A phenylalanine flanked by two acidic residues marked the site on the target, a thioredoxin family protein from Flavobacteriaceae. Variants of a helical minibinder of 86 residues were compared at this site, each against the best design so far. Binding was never measured; all structures and outcomes described here were computed.

Target sequence: MKISLYLLAFAFLASCGNSNKSTNTAATTTTNTTSSSTSSSSEMAVETKTKSNMQQGMLVGEFDKADLEQEAFSKWFNEGYDEFNPSAEAMATIKKNISDYEIIAFMGTWCPDSRRETPKVFKILDEAGYDMSNLTFYGVNRQKTTTDNIEKEFDLNRVPTVIFLKDGKEANRFVEYPRESIEEDFAKIVSGEEYKNSYAD

Starting binder sequence: MRRYLRYWLRARRLGRLLRRGDDEAPIRAEMRELVAELEEAMAKPAKSTREGRFRRFAARRAARLLKHFYGDGPAYERLKEEGGLQ

Predicted structure:
């Protein structure tokens, strides 16, 4: 029996951590944009992987903040970024401690939870003065996989997931939605305070 | 195993700095240190399957950096083979 989209409103609040329903709306988006920019970089062909992070209208693989500025994503990204106002107390703690960490994060551009939290992640890191070269952000497909299957090495079950590494060891992770607020959760993680994410009972 | 995860992260960071257009001299210097440490560590077999995967990830990224700065060469060919790079 086919359920109308209005009855999925409760499922719409459900986490992106559960399996997707069998609805595959492959976008028939016809773009008239002729992207003819041949890579003429001086870096030879070694870095050709960066253009492969768009698959079926989704970011899949490593991406940078600039990839979220493109038309497909910029509306929700810029709105979420601009509207977010993190607490000054949490930000002070983050700013003091976050340089000790490498960050590996996963999101799905198709996922409402990822669209909600990802702009806040970038704003927190920007306001903390974090060296973005220490950030590795992956987009995942609807099955929460990447081309290289790197997500399996980090036991990815839900998106967004933000993993904090200190000296090559995972210290903690933020998963899907906050216990308090995302900036308070991050502050606990980077200060070494005891923290259980929303799925750690 | 933490060692190869750190080598992989260092190599990815250097790649991001290159894409950003940063000064290449310090990137090249850090890449040379990374390659030396990685090849020394590779003298012993990987202890586990997961360690072997991160070793390959790190080697592949280091090979790409070597090729950018020096083109083909013996170190590049060793790391290319270890990383499964074509």
């Amino acid at each position: 029996m086919k359920i109308s989209l209005y009855l999925l409103a409760f499922a719409f609040l459900a986490s992106c951590g559960n399996s997707n329903k069998s609805t595959n709306t492959a976008a028939t988006t016809t773009t008239n944009t002729t992207s003819s920019s041949t890579s003429s970089s001086s870096e030879m062909a070694v870095e050709t992987k960066t253009k492969s992070n768009m698959q079926q209208g989704m970011l899949v693989g490593e991406f940078d903040k600039a990839d979220l500025e493109q038309e497909a994503f910029s509306k929700w990204f810029n709105e979420g970024y601009d509207e977010f106002n993190p607490s000054a107390e949490a930000m002070a703690t983050i700013k003091k401690n976050i340089s000790d960490y490498e960050i590996i994060a996963f999101m799905g551009t198709w996922c409402p939870d990822s669209r909600r939290e990802t702009p806040k992640v970038f704003k927190i890191l920007d306001e903390a003065g974090y060296d973005m070269s220490n950030l590795t952000f992956y987009g995942v497909n609807r099955q929460k996989t990447t081309t290289d299957n790197i997500e399996k090495e980090f036991d990815l079950n839900r998106v967004p997931t933000v993993i904090f590494l200190k000296d090559g060891k995972e210290a903690n992770r933020f998963v899907e939605y906050p216990r308090e607020s995302i900036e308070e959760d991050f502050a606990k993680i980077v200060s070494g305070e005891e923290y259980k994410n929303s799925y750690a009972d | 195993m933490r060692r190869y995860l750190r080598y992989w992260l260092r190599a990815r960071r250097l790649g991001r700095l290159l894409r950003r257009g940063d000064d290449e001299a310090p990137i090249r210097a850090e890449m040379r240190e990374l390659v030396a440490e990685l090849e020394e560590a590779m003298a012993k077999p990987a202890k586990s399957t997961r360690e072997g995967r991160f070793r390959r990830f790190a080697a592949r990224r280091a090979a790409r950096l070597l090729k950018h700065f020096y083109g083909d060469g013996p170190a590049y060919e060793r790391l290319k083979e270890e990383g499964g790079l074509q």

## Step 1: R60K

Binder Arg60, on helix 3, only grazed target Asp148. Its replacement with lysine seemed not to matter for predicted binding and was not kept. Lys60 made the same marginal contact, suggesting that either positive side chain suited this peripheral position.

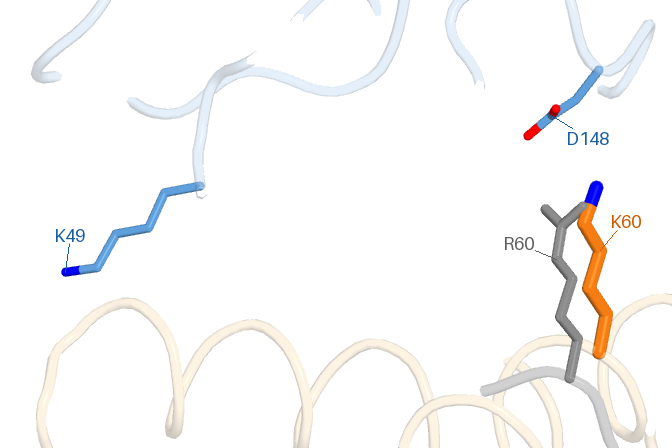
R60K beside target Lys49 and Asp148, with the old side chain in gray, the new one in orange and target residues in blue. Each close-up shows one of several predicted models, with close polar atoms joined by dashes; some don't hold up in repeat predictions, and the text doesn't count them.

## Step 2: R2H

Binder Arg2, early in helix 1, lay against target Gly168 and Lys169. After R2H, predicted affinity was on a par with that of the starting design, which remained in place. His2 preserved those contacts and hydrogen bonded to the Gly168 backbone, with no evident net benefit.

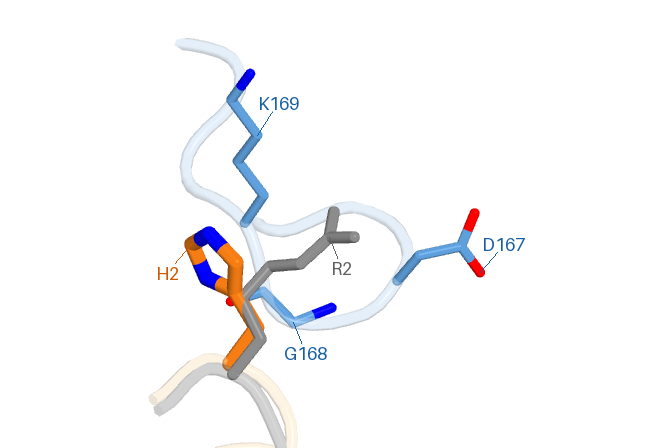
R2H with target Asp167, Gly168 and Lys169.

## Step 3: R13T

Binder Arg13, on helix 1, formed a salt bridge with target Asp131 and hydrogen bonds to Ser133 and Asn134. The R13T variant was predicted to bind far worse and was dropped. It could not be placed reliably on the target. Threonine, short and uncharged, probably could not reproduce the arginine's polar network, and its branching may also have weakened the helix.

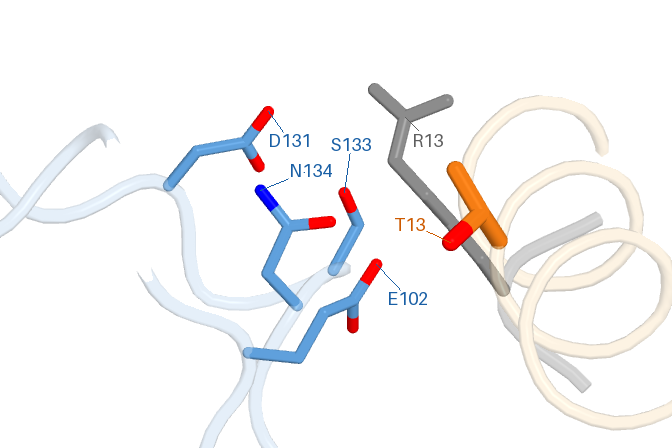
R13T with target Glu102, Asp131, Ser133 and Asn134.

## Step 4: L17N

Binder Leu17, a turn further along helix 1, rested against target Ser133. The binder with L17N was expected to bind less avidly than the best design so far and was set aside. Its position on the target was uncertain, so no new contacts could be assigned. Asparagine offers little nonpolar surface and favors helices less than leucine, either of which could have explained the loss.

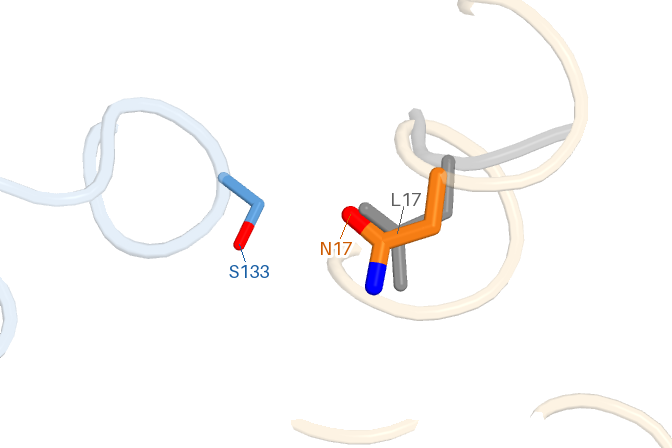
L17N with target Ser133.

## Step 5: R6A

Binder Arg6, on helix 1, lay along the target loop at Asp167 and Gly168. With R6A in place, the binder underperformed the best design so far in the prediction, and arginine was retained. Ala6 held no lasting contact, and the binder shifted on the target. Reaching this loop with a long side chain probably helped to position the helix.

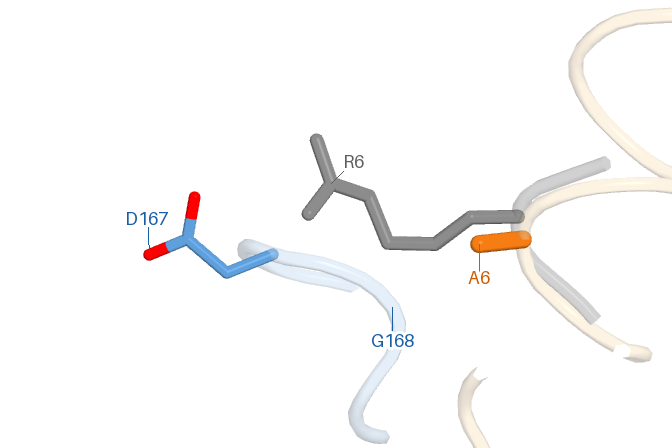
R6A with target Asp167 and Gly168.

## Step 6: L5G, R6M, L9M and H68R

On binder helix 1, Leu5 touched target Gly168, Arg6 touched Asp167 and Gly168, and Leu9 sat against Glu102 and Ile104. Binder His68, on helix 3, brushed target Met44. The variant with all four replacements was predicted to bind far less tightly and was discarded.

No dependable arrangement of the complex emerged. Glycine may have loosened the helix while the methionines altered its fit, but the loss could not be assigned to any single replacement.

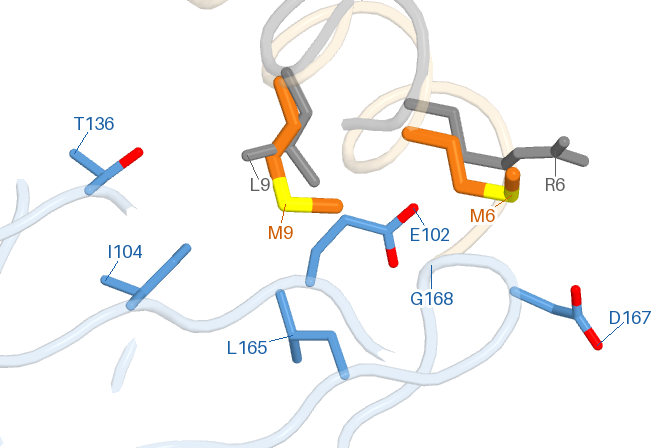
L9M and R6M with target Glu102, Ile104, Thr136, Leu165, Asp167 and Gly168.

## Step 7: F54M

Binder Phe54, on helix 3, pressed against target Glu153 and Phe154. Its replacement with methionine appeared to help predicted binding greatly, and the variant became the best design so far.

Met54 itself only skimmed target Ile150, and the gains lay elsewhere. Binder Arg2 hydrogen bonded to the backbone of target Asp167, binder Leu5 met target Phe154, and binder Arg50 formed a salt bridge with target Asp155. Exchanging a rigid ring for a slimmer, flexible chain may have let both helices settle more favorably around the target's phenylalanine.

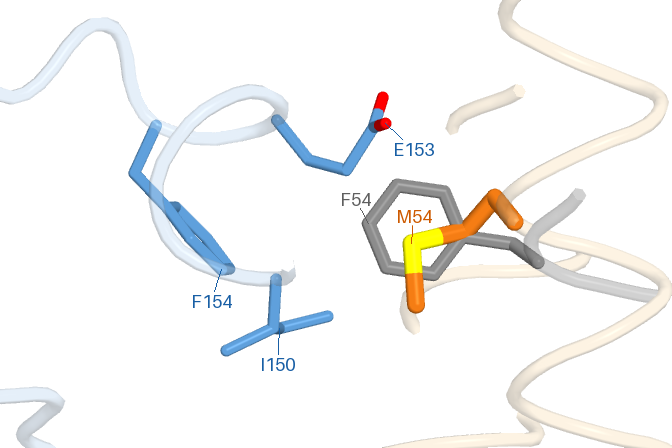
F54M with target Ile150, Glu153 and Phe154.

## Step 8: R12K, R19Q, R50E and R60A

Binder Arg12 and Arg19, on helix 1, formed salt bridges with target Glu62. On helix 3, Arg50 paired with target Glu153 and Asp155, while Arg60 grazed Asp148. After the four replacements, computed affinity was about level with the best design so far, and none was carried forward.

The binder shifted, and its Arg6 lost contact with target Asp167. Lys12 kept the Glu62 bridge, touched target Thr136 and hydrogen bonded to Tyr138. Gln19 and Glu50 only brushed target Asp64 and Glu153, respectively, and Ala60 had no stable partner. The lost salt bridges were apparently either dispensable or offset by the new contacts.

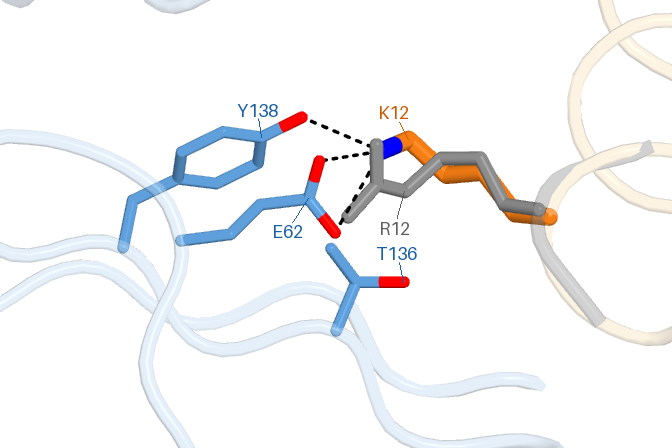
R12K with target Glu62, Thr136 and Tyr138.

## Step 9: M1Q, L17R, E24P and F57R

The binder's terminal Met1 grazed target Glu153, Leu17 rested on Ser133, and Glu24, on helix 2, had no regular partner. Binder Phe57, on helix 3, covered target Asp148, Ile150 and Glu153. The combined variant was predicted to bind about the same and was not adopted.

Gln1 and Pro24 made no sustained contact, while Arg17 just reached Ser133, its long, helix-friendly chain perhaps standing in for leucine better than asparagine had. Arg57 formed salt bridges with target Asp148 and Glu153 and hydrogen bonds to the Asp148 and Asn149 backbone. Binder Arg13 gained a bridge to target Glu102 but lost its bonds to Ser133 and Asn134, so gains and losses may have cancelled.

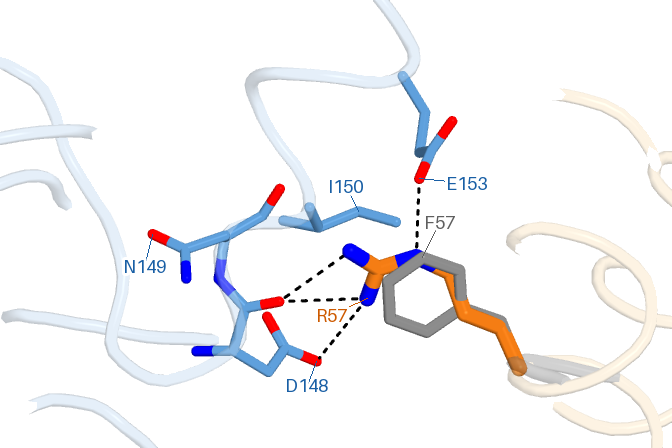
F57R, with the old binder laid onto the new pose, beside target Asp148, Asn149, Ile150 and Glu153.

## Step 10: A46P

Binder Ala46 sat in a loop with no consistent target contact. The binder with A46P was expected to bind about as avidly as the best design so far, which stayed unchanged. Pro46 likewise did not engage the target, and the loop apparently accommodated its more restricted backbone.

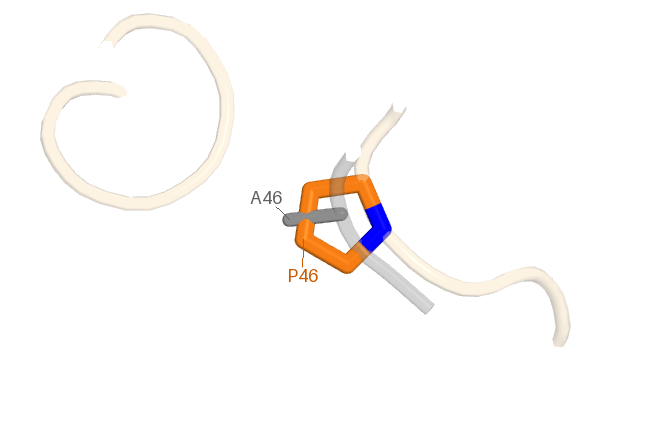
A46P, with no target residue close enough to be drawn.

## Step 11: R6A, A46P, T49E and F57L

Binder Arg6 lay against target Asp167 and Gly168, and Phe57 against Asp148, Ile150 and Glu153. Neither Ala46 nor Thr49, on helix 3, engaged the target. With these replacements in place, the binder was predicted to underperform the best design so far, and the set was dropped.

Ala6, Pro46 and Glu49 had no stable partners, and Leu57 retained only Asp148. The binder shifted, gaining hydrogen bonds to target Met132, Leu135 and Thr136, but its Trp8 left target Phe154 and its Arg16 lost a salt bridge to Glu62. R6A probably contributed, having been unfavorable alone, although a cost from F57L could not be excluded.

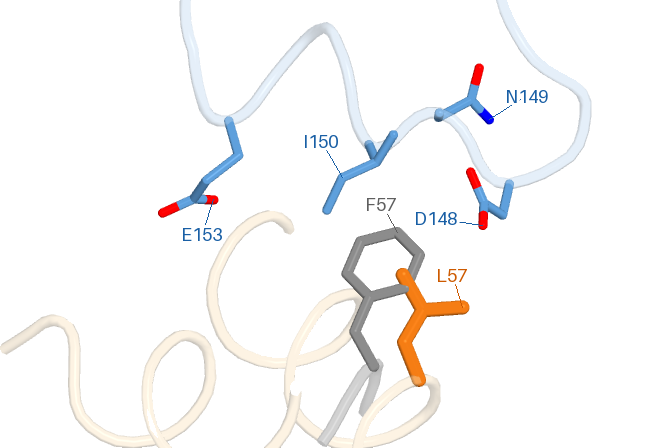
F57L with target Asp148, Asn149, Ile150 and Glu153.

## Step 12: K67R

Binder Lys67, on helix 3, made no persistent contact with the target. The K67R variant was modelled as binding about as tightly as the best design so far and was not kept. Arg67 also found no partner, although binder Met54 now met target Glu153. Preserving the charge outside the interface probably left little to change.

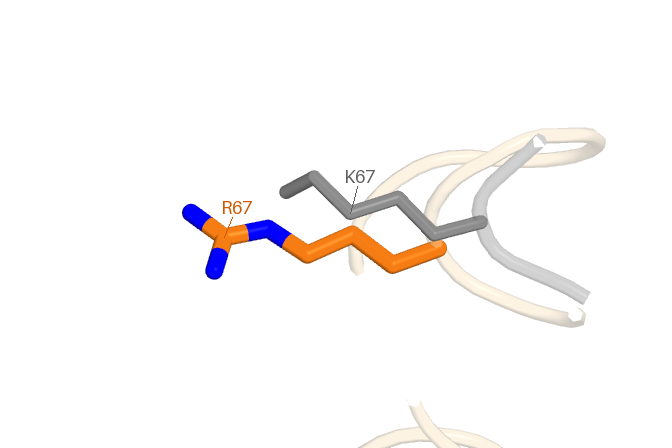
K67R, with no target residue near enough to be shown.

## Step 13: A46P, T49E, F57H and K67R

Of these four binder positions, only Phe57 consistently touched the target, at Asp148, Ile150 and Glu153. Together the replacements seemed to help predicted binding, and all were carried forward.

His57 kept the same partners, while Pro46, Glu49 and Arg67 stayed out of the interface. Binder Arg12 gained a hydrogen bond to target Tyr138 and Met54 met Glu153, whereas binder Arg6 and Arg16 eased away from Asp167 and Ser133. A more polar ring may have suited the acidic surroundings of position 57. However, although A46P and K67R had each been neutral alone, neither F57H nor T49E was isolated, so the gain belonged to the set.

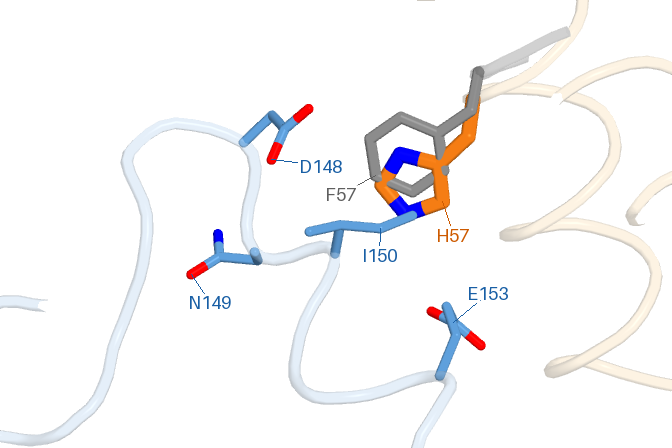
F57H with target Asp148, Asn149, Ile150 and Glu153.

## Step 14: L18Y

Binder Leu18, on helix 1, had no settled contact with the target. After L18Y, the binder showed a gain in predicted affinity and became the best design so far.

Tyr18 lay against Glu47 in a target loop. Binder Arg61 and Arg64 gained contacts with Val46 and Glu43 in the same stretch, and binder Arg2 with target Gly168. The larger, polar-tipped ring probably reached a surface that leucine could not, helping to extend the interface.

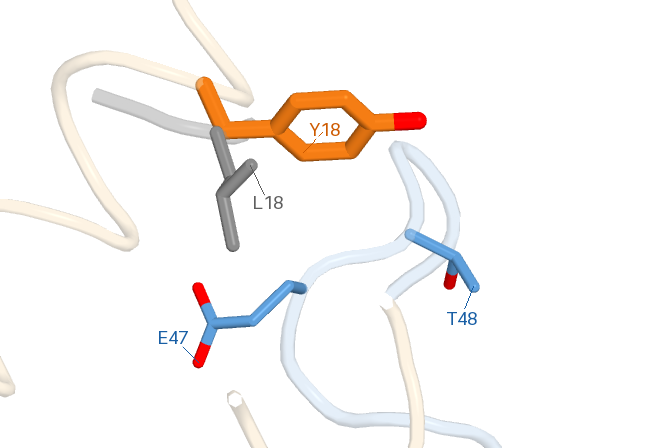
L18Y with target Glu47 and Thr48.

## Step 15: R16E, Y18T, R20K and L65V

Binder Arg16, on helix 1, formed a salt bridge with target Glu62 and hydrogen bonds to Thr136 and the backbone of Ser133 and Leu135. Binder Tyr18 lay on target Glu47, Arg20 paired with Asp131, and Leu65, on helix 3, grazed Glu47. This variant was predicted to bind far less tightly than the best design so far and was discarded.

Glu16 retained only a contact with Ser133, Lys20 scarcely reached Asp131, and Thr18 and Val65 were disengaged. Binder Trp8 also moved off target Phe154 while gaining Ile104. Charge reversal near Glu62 and removal of the tyrosine were plausible causes, but their shares could not be separated.

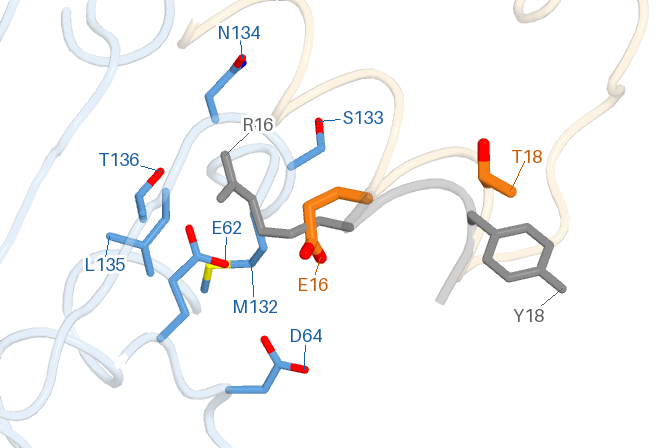
R16E and Y18T with target Glu62, Asp64, Met132, Ser133, Asn134, Leu135 and Thr136.

## The resulting design

The best design overall came from step 14 and carried L18Y, A46P, T49E, F54M, F57H and K67R. It was predicted to bind far better than the start, with a confidently modelled interface.

Final binder sequence: MRRYLRYWLRARRLGRLYRRGDDEAPIRAEMRELVAELEEAMAKPPKSEREGRMRRHAARRAARLLRHFYGDGPAYERLKEEGGLQ

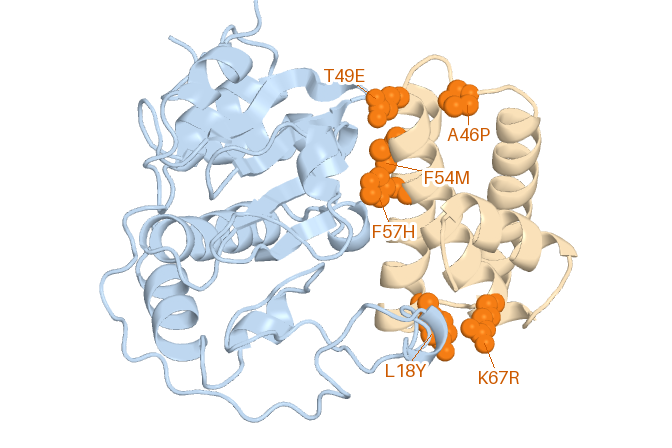
The whole final complex, with the target in pale blue, the binder in pale orange and side chains that differ from the start as orange spheres.

The predictions favored a binder that set nonpolar side chains among arginines facing a largely acidic surface. On helix 1, Leu5, Trp8 and Leu9 covered target Ile104, Tyr138, Ile150, Phe154 and Leu165, although none was varied alone. Long, positive side chains were favored at binder positions 6, 13 and, less directly, 16, reaching target Asp167, Asp131 and Glu62, respectively. Leucine suited position 17, and tyrosine at 18 added contact with target Glu47. On helix 3, flexible methionine was strongly preferred to phenylalanine at 54, and histidine at 57 belonged to a favorable set.

The predictions argued against short side chains at binder positions 6 and 13 and asparagine at 17. On the weaker evidence of combined replacements, they also disfavored glycine at 5 and a negative charge at 16. Conservative replacements at peripheral positions such as 60 and 67 offered no predicted advantage alone.